The target is a DUF1273 family protein from Streptomycetaceae.

Target sequence: MTTLAVTGHMDLTDESVPLVREALRSLLAGYSEDLIGVSCIAAGSDSIFAEEVTAAGGRLVVVVPSQDYRARKVKPEHAAVFDHLVETAVEVFTLPHETAGRSAYEAANAELLQRADRLVAVWDGLPPSGKGGGTADTVQDARAAGVPVDVVWPDGAARRG

Starting binder: QEEREREEERRREELLRLMEEALEKLEKAKSYEEALEIAKEYEGLDPPEFARSNPIEWIKFYRLLRKLREKFQ

The two are predicted to dock like this:
């Protein structure tokens, strides 16, 4: 039984999506059907990972940062994917924060990391922006806590910026 | 206000010290029963404020506790 958490960029270019999906598929093929994937299922990297975990026969655990997250932070264009992944998950864990915000997102990232054997980071390798709570910050926390990190950034991947 | 801030810092530092102590004990645990006793001794260290101010130690503690539960079941 291996648990992988995901962090990664939301703003992948359209051309990057299939590249990242294929790279994640290849990474996950190294794991057996005893795979657990843990994701907050934000748009982009989080959702691609979640889809590929279930396609590989793994089990999905969803972490929702706050009670109001679905209503307030899931945009209409992401709602169908979000709801489908929640329905597919074997566990949905909603943190006790009533409202979304930096503290809720930081607690969600800590929840991912405390569950994980490894972190999969869909990450361009650039340092933190200074705003906190991003992909680079989560990778930094994982490494500081002794969580091994697999960086996924295939050739040709890019962010909209 | 300044006295309140100094007291909060002292409390944060004390909680960090206790968490580091708990991590050392858990790393040496040789049975599930020992791990449970250690976890219960420190279970009050998980207030929301501590998790926000000392997230790395919080992550390490709960990862180790989870792994010990899985190891000894």
């Amino acid at each position: 039984m291996t648990t992988l958490a995901v962090t990664g960029h939301m703003d992948l270019t359209d051309e990057s999506v299939p590249l990242v999906r294929e790279a994640l598929r290849s990474l996950l093929a190294g794991y057996s059907e005893d795979l657990i994937g843990v994701s907050c299922i934000a748009a982009g990297s989080d959702s691609i990972f979640a889809e590929e975990v279930t396609a590989a026969g793994g089990r999905l655990v969803v972490v929702v940062p706050s009670q109001d997250y679905r209503a307030r932070k899931v945009k209409p264009e992401h709602a169908a994917v979000f709801d489908h992944l929640v329905e597919t998950a074997v566990e949905v864990f909603t943190l006790p924060h009533e409202t979304a915000g930096r503290s809720a997102y930081e607690a969600a990232n800590a929840e991912l990391l405390q569950r994980a054997d490894r972190l999969v980071a869909v990450w361009d390798g650039l340092p933190p922006s200074g705003k906190g709570g991003g992909t680079a910050d989560t990778v930094q926390d994982a490494r500081a806590a002794g969580v091994p990190v697999d960086v996924v950034w295939p050739d040709g991947a890019a962010r909209r910026g | 206000q300044e006295e309140r801030e100094r007291e909060e810092e002292r409390r944060r530092e004390e909680l960090l010290r206790l968490m580091e102590e708990a991590l050392e004990k858990l790393e040496k645990a040789k049975s599930y029963e020992e791990a449970l006793e250690i976890a219960k001794e420190y279970e009050g260290l998980d207030p929301p404020e501590f998790a926000r101010s000392n997230p790395i130690e919080w992550i390490k503690f709960y990862r180790l506790l989870r792994k010990l539960r899985e190891k000894f079941q």

Every structure and binding outcome described here came from computational prediction, and none was measured.

## Variant 1: positions 59 and 62

Mutating the binder's Ile59 to Met and Tyr62 to Ile made the modelled interaction much weaker than in the starting design, the first baseline. Both positions lie in helix 4, where Ile59 had packed against the target's Ala110, Leu113 and Ala145, and Tyr62 against its Gln114. The variant could not be placed reliably on the target. A flexible methionine may have fitted that hydrophobic patch poorly, or the loss of the tyrosine ring may have mattered more.

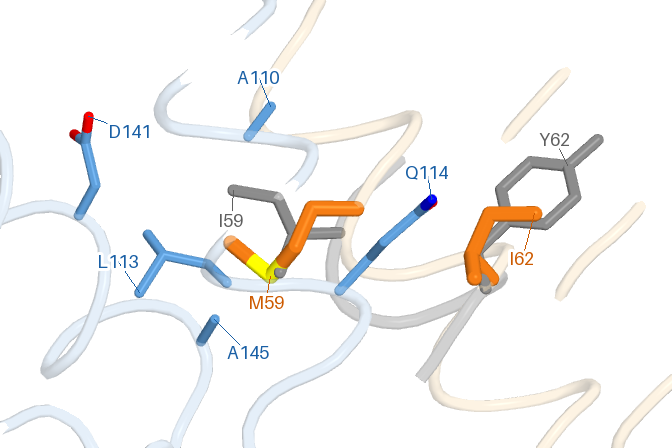
Ile59 to Met and Tyr62 to Ile near Ala110, Leu113, Gln114 and Ala145, with old side chains gray, new ones orange and target residues blue. Only one of the repeated predictions is pictured each time, with dashes for its possible hydrogen bonds; the text goes by what most predictions agree on, which may be fewer bonds.

## Variant 2: positions 60 and 67

With Lys60 changed to Asn and Lys67 to Ala, the binder was far less likely to bind, by the model. In helix 4, Lys60 had rested on target Ala145, while Lys67 only grazed Asp117. No dependable complex emerged. The pair removed two positive charges near target aspartates, which may have contributed.

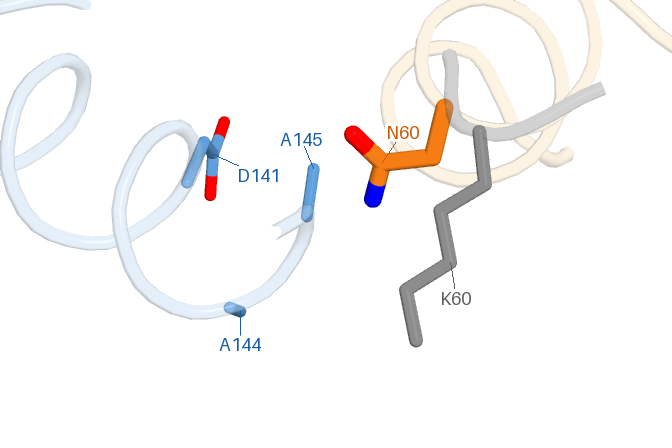
Lys60 to Asn near Asp141, Ala144 and Ala145, with the variant overlaid on the baseline pose.

## Variant 3: positions 58 and 66

Trp58 to Met with Arg66 to Met was computed to be strongly unfavorable. Trp58 had covered target Ala110 and Gln114. Arg66 had hydrogen-bonded to Gln114, though it also lay against the similarly charged Arg115. The new binding mode was uncertain, but any relief from that repulsion was apparently outweighed by losing the ring, the hydrogen bond or both.

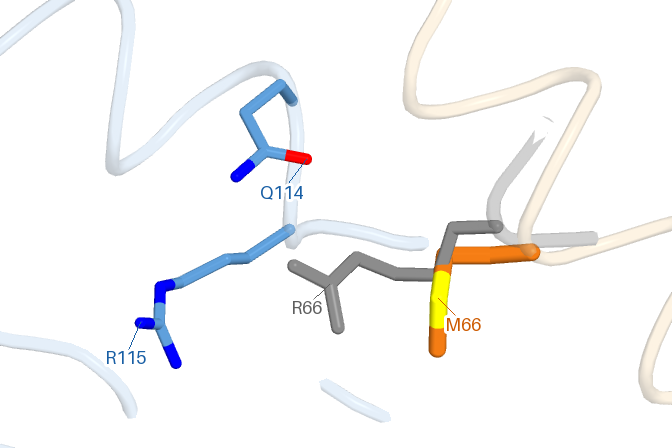
Arg66 to Met beside Gln114 and Arg115, with the variant overlaid on the baseline pose.

## Variant 4: positions 52 and 60

Predicted binding was weaker after Arg52 to His and Lys60 to Ile. Arg52, in helix 3, had only brushed target Ser103, and Lys60 had lain on Ala145. Isoleucine might seem a natural partner for alanine, yet the model found no convincing arrangement. The sparse original contacts did not explain why.

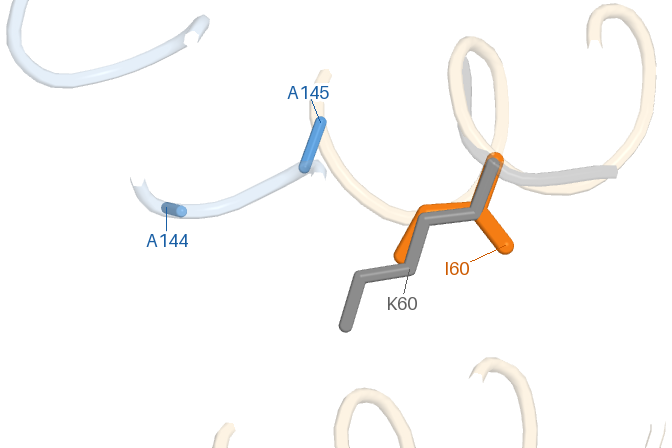
Lys60 to Ile beside Ala144 and Ala145.

## Variant 5: positions 48 and 58

Pro48 to Tyr and Trp58 to Phe strengthened the modelled interaction, and this variant became the baseline. Pro48, in helix 3, had made no consistent contact, whereas tyrosine reached Pro96 and His97 in a target loop. Phe58 kept the packing on Ala110 and Gln114 with a smaller ring.

Elsewhere, the binder's Ile56 lost touch with Asp141, and its Arg63 with Leu113. The added loop contact plausibly outweighed these losses, although neither mutation was tested alone.

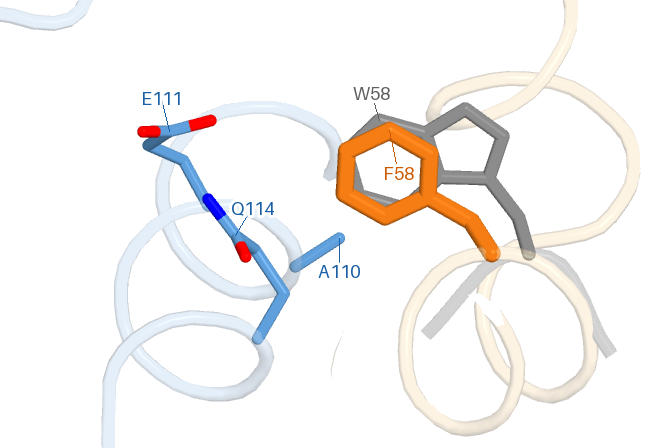
Trp58 to Phe near Ala110, Glu111 and Gln114.

## Variant 6: positions 51, 59 and 66

Ala51 to Pro, Ile59 to Thr and Arg66 to Trp together left predicted binding much weaker, with no trustworthy pose. Ala51 had sat at the edge of contact with target Ala107 and Ala110, and proline may have distorted helix 3 there. Threonine brought a polar group to Ile59's hydrophobic patch. Tryptophan was unlikely to reproduce the hydrogen bond that Arg66 made in this baseline to the backbone of target Ala116.

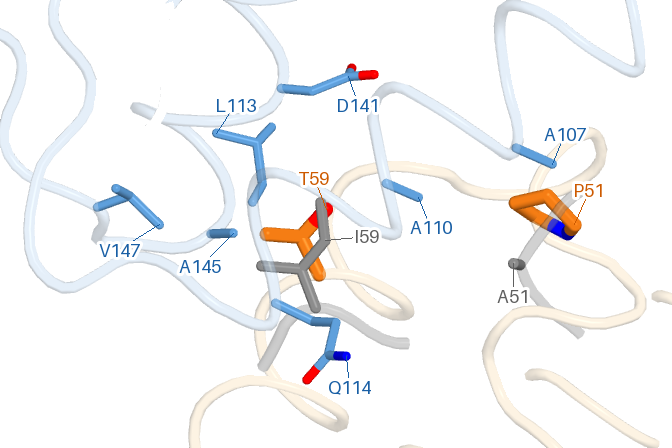
Ile59 to Thr and Ala51 to Pro near Ala107, Ala110, Leu113 and Ala145, with the variant overlaid on the baseline pose.

## Variant 7: positions 47, 51 and 56

The combination of Pro47 to Arg, Ala51 to Ile and Ile56 to Val was computed to be favorable, and all three were carried forward. Where Pro47 had offered no steady contact, arginine formed a salt bridge with target Glu111. Ile51 packed on Ala107, Ala110 and Glu111, presumably filling space that alanine had left open. Val56 kept the contacts with Ala144 and Ala145 and regained Asp141.

The binder's Tyr48 also gained a hydrogen bond to Glu111, so helix 3 now offered both nonpolar cover for the alanines and polar partners for the glutamate.

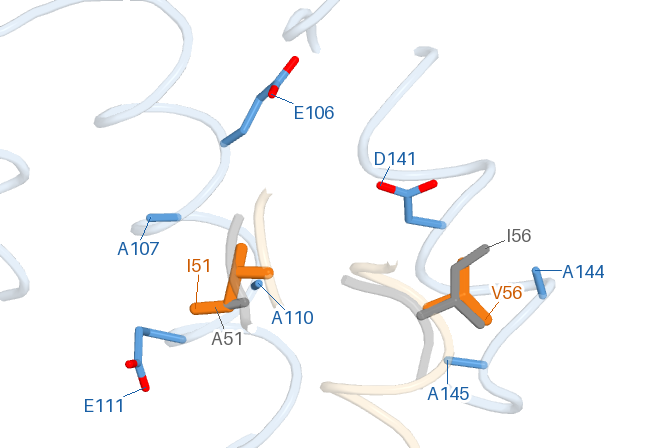
Ile56 to Val and Ala51 to Ile near Ala107, Ala110, Glu111, Asp141, Ala144 and Ala145.

## Variant 8: positions 47, 59 and 63

After Arg47 to Ser, Ile59 to Leu and Arg63 to His, the model rated binding far less likely and could not settle on a complex. Serine lacked the charge for the Glu111 salt bridge. Histidine lacked the reach of Arg63, which had packed on target Gln114 and Val147 and hydrogen-bonded to the Ala116 backbone. Those changes obscured whether the mild swap to leucine was tolerable.

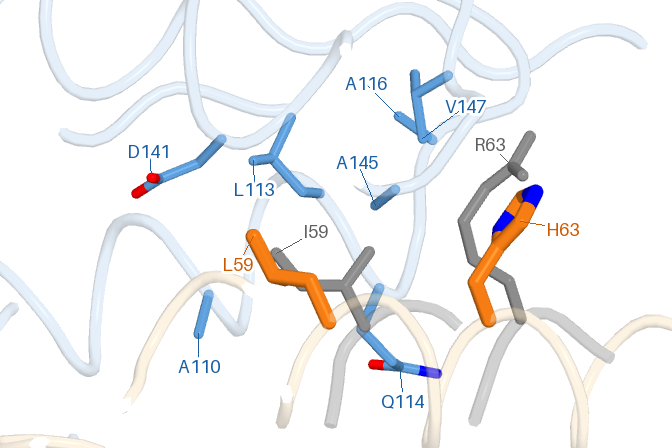
Ile59 to Leu and Arg63 to His near Ala110, Leu113, Gln114, Ala116 and Val147.

## Variant 9: positions 47, 48 and 51

The modelled interaction weakened sharply with Arg47 to Gln, Tyr48 to Thr and Ile51 to Glu. All three original residues had touched target Glu111, and Tyr48 had also spanned Leu95, Pro96, His97 and Ala107. The variant had no reliable placement. It removed a positive charge and a ring while adding a negative charge near Glu111, a likely source of repulsion.

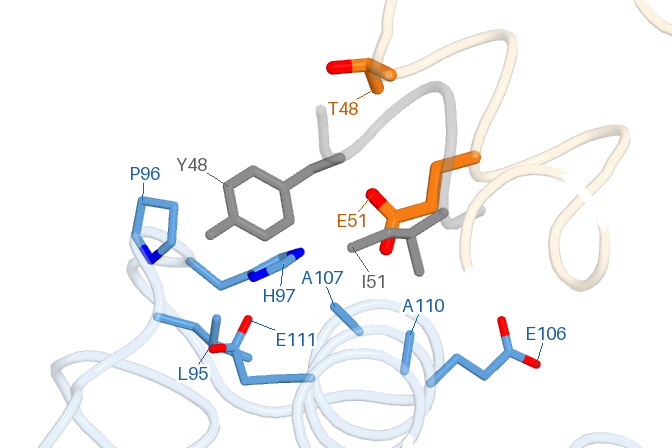
Tyr48 to Thr and Ile51 to Glu near Leu95, Pro96, His97, Ala107 and Glu111.

## Variant 10: positions 58 and 62

Changing Phe58 to Ser and Tyr62 to Asn was highly unfavorable in the calculation. Ser58 lost target Ala110 and scarcely reached Gln114, although Asn62 still packed on that glutamine. The binder's Ile59 and Arg63 picked up contacts, but Arg47 and Tyr48 lost their bonds to Glu111, and Ile51 left Ala107. Removing both rings from helix 4 seemed to loosen the hold of helix 3 as well.

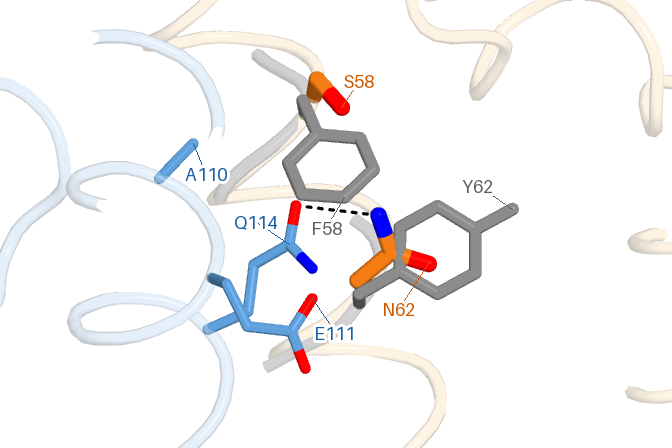
Phe58 to Ser and Tyr62 to Asn near Ala110, Glu111 and Gln114.

## Variant 11: positions 63 and 67

Arg63 to Tyr plus Lys67 to Gly gave much weaker predicted binding and an uncertain pose. Tyrosine was probably a poor substitute for arginine's hydrogen bond to the target's Ala116 backbone. Lys67 had no stable contact to lose, but glycine may have destabilized helix 4.

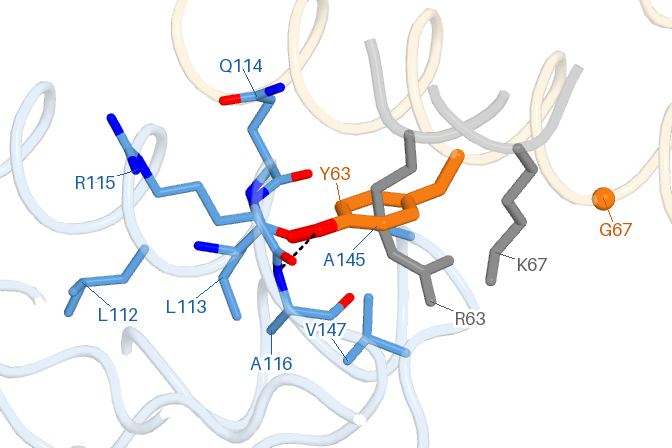
Arg63 to Tyr and Lys67 to Gly near Gln114, Arg115, Ala116 and Val147.

## Variant 12: positions 48 and 52

A binder carrying Tyr48 to Leu and Arg52 to Val was less likely to bind, according to the model. Leu48 still touched target Pro96 and His97, but gave up Leu95, Ala107 and the hydrogen bond to Glu111. The binder's Ile51 also lost Ala110. Val52 gained packing on Ser103, where arginine had made no steady contact, but this apparently could not compensate.

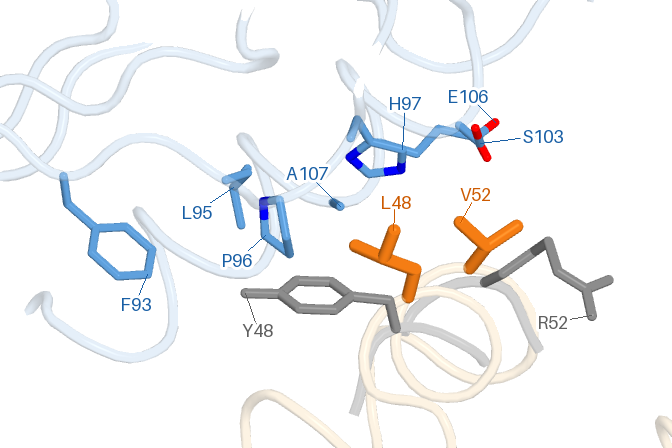
Tyr48 to Leu and Arg52 to Val near Leu95, Pro96, His97, Ser103 and Ala107.

## Variant 13: positions 48 and 51

Predicted binding fell steeply with Tyr48 to Pro and Ile51 to Leu. Back at its original proline, position 48 lost every consistent contact with the target. Leu51 kept Ala107 and Ala110 but not Glu111, and the binder's Val56 slipped off Asp141. The missing tyrosine was the likelier cause, given how much surface it had covered.

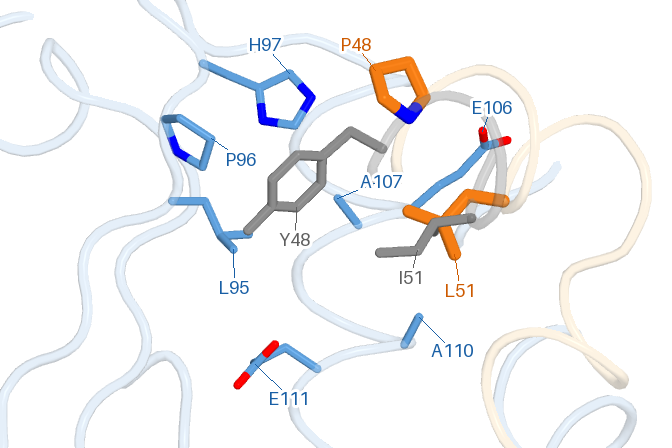
Ile51 to Leu and Tyr48 to Pro near Pro96, His97, Ala107, Ala110 and Glu111.

## Variant 14: positions 51, 58 and 63

Ile51 to Lys, Phe58 to Ile and Arg63 to Tyr made the modelled interaction far weaker. Lys51 traded its packing for a salt bridge with target Glu111 and a hydrogen bond to Gln114. However, Arg47 and Tyr48 lost their own bonds to Glu111, so the new bridge merely replaced existing interactions.

Ile58 hardly reached Gln114, and Tyr63 lay on target Gly146, Val147 and Pro148 without the Ala116 hydrogen bond. The binder's Glu70 also came near target Asp117, bringing like charges together.

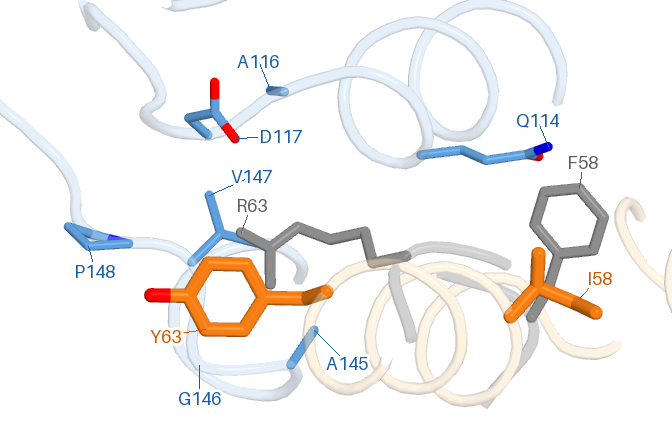
Arg63 to Tyr and Phe58 to Ile near Gln114, Ala116, Gly146, Val147 and Pro148.

## Variant 15: positions 58, 59 and 63

Phe58 to Met, Ile59 to Ser and Arg63 to Gln were computed to be very unfavorable together, and no credible complex formed. Helix 4 lost the ring over target Ala110 and Gln114, the hydrophobic side chain against Leu113 and Ala145, and the arginine reaching Ala116. Any of these could have contributed.

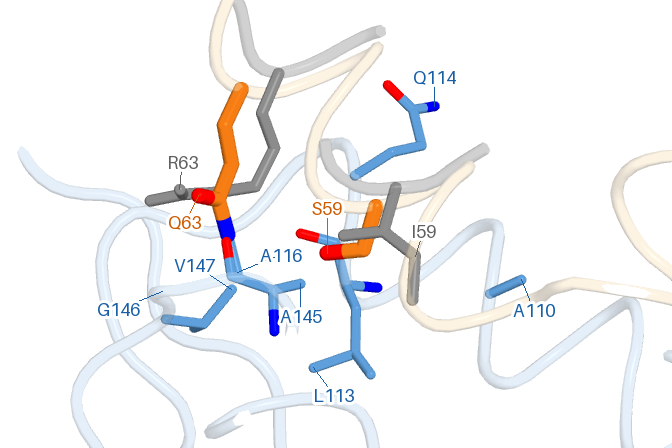
Arg63 to Gln and Ile59 to Ser near Leu113, Gln114, Ala116 and Ala145, with the variant overlaid on the baseline pose.

## Variant 16: positions 25, 50 and 52

Predicted binding was stronger with Lys25 to Arg, Phe50 to Leu and Arg52 to Leu, and all three were kept. Position 25, in helix 1, and position 50, in helix 3, had no steady target contact before or after. Leu52 newly packed on target Ser103. Valine had done so in variant 12, but this time Tyr48 remained in place. That extra contact may explain the gain, though indirect effects of the other two mutations could not be excluded.

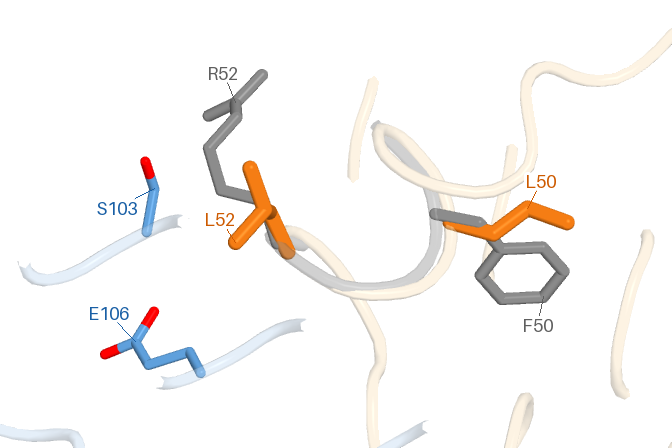
Arg52 to Leu and Phe50 to Leu, with target Ser103 and Glu106.

## What the predictions favor

The best design was variant 16, which combined its own mutations with those of variants 5 and 7. It had a confidently modelled interface and much stronger predicted binding than the start.

Final binder: QEEREREEERRREELLRLMEEALERLEKAKSYEEALEIAKEYEGLDRYELILSNPVEFIKFYRLLRKLREKFQ

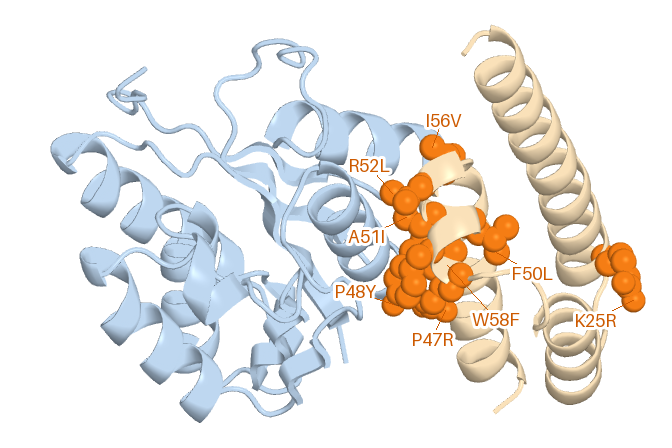
The final complex, with the target pale blue, the binder pale orange and side chains that differ from the start as orange spheres.

Because the mutations came in groups, individual preferences remain inferences. On helix 3, the predictions favored Arg47 and Tyr48 as partners for target Glu111, with the tyrosine ring extending over the Leu95 to His97 loop. They also favored nonpolar side chains at 51 and 52, with isoleucine on Ala107 and Ala110 and leucine on Ser103.

On helix 4, they favored branched hydrophobic residues at 56 and 59 against the target's alanine-rich surface, aromatic rings at 58 and 62 against Gln114, and lysine at 60 on Ala145. Arginines suited 63 and 66, where both hydrogen-bonded to the target backbone around Ala116, and Arg66 also formed a salt bridge with Asp117 in the final design.

The changes to avoid, by the model, were removing the rings at 48, 58 or 62, putting polar residues at 51 or 59, replacing the arginines at 47, 63 or 66, and introducing proline or glycine into the binding helices.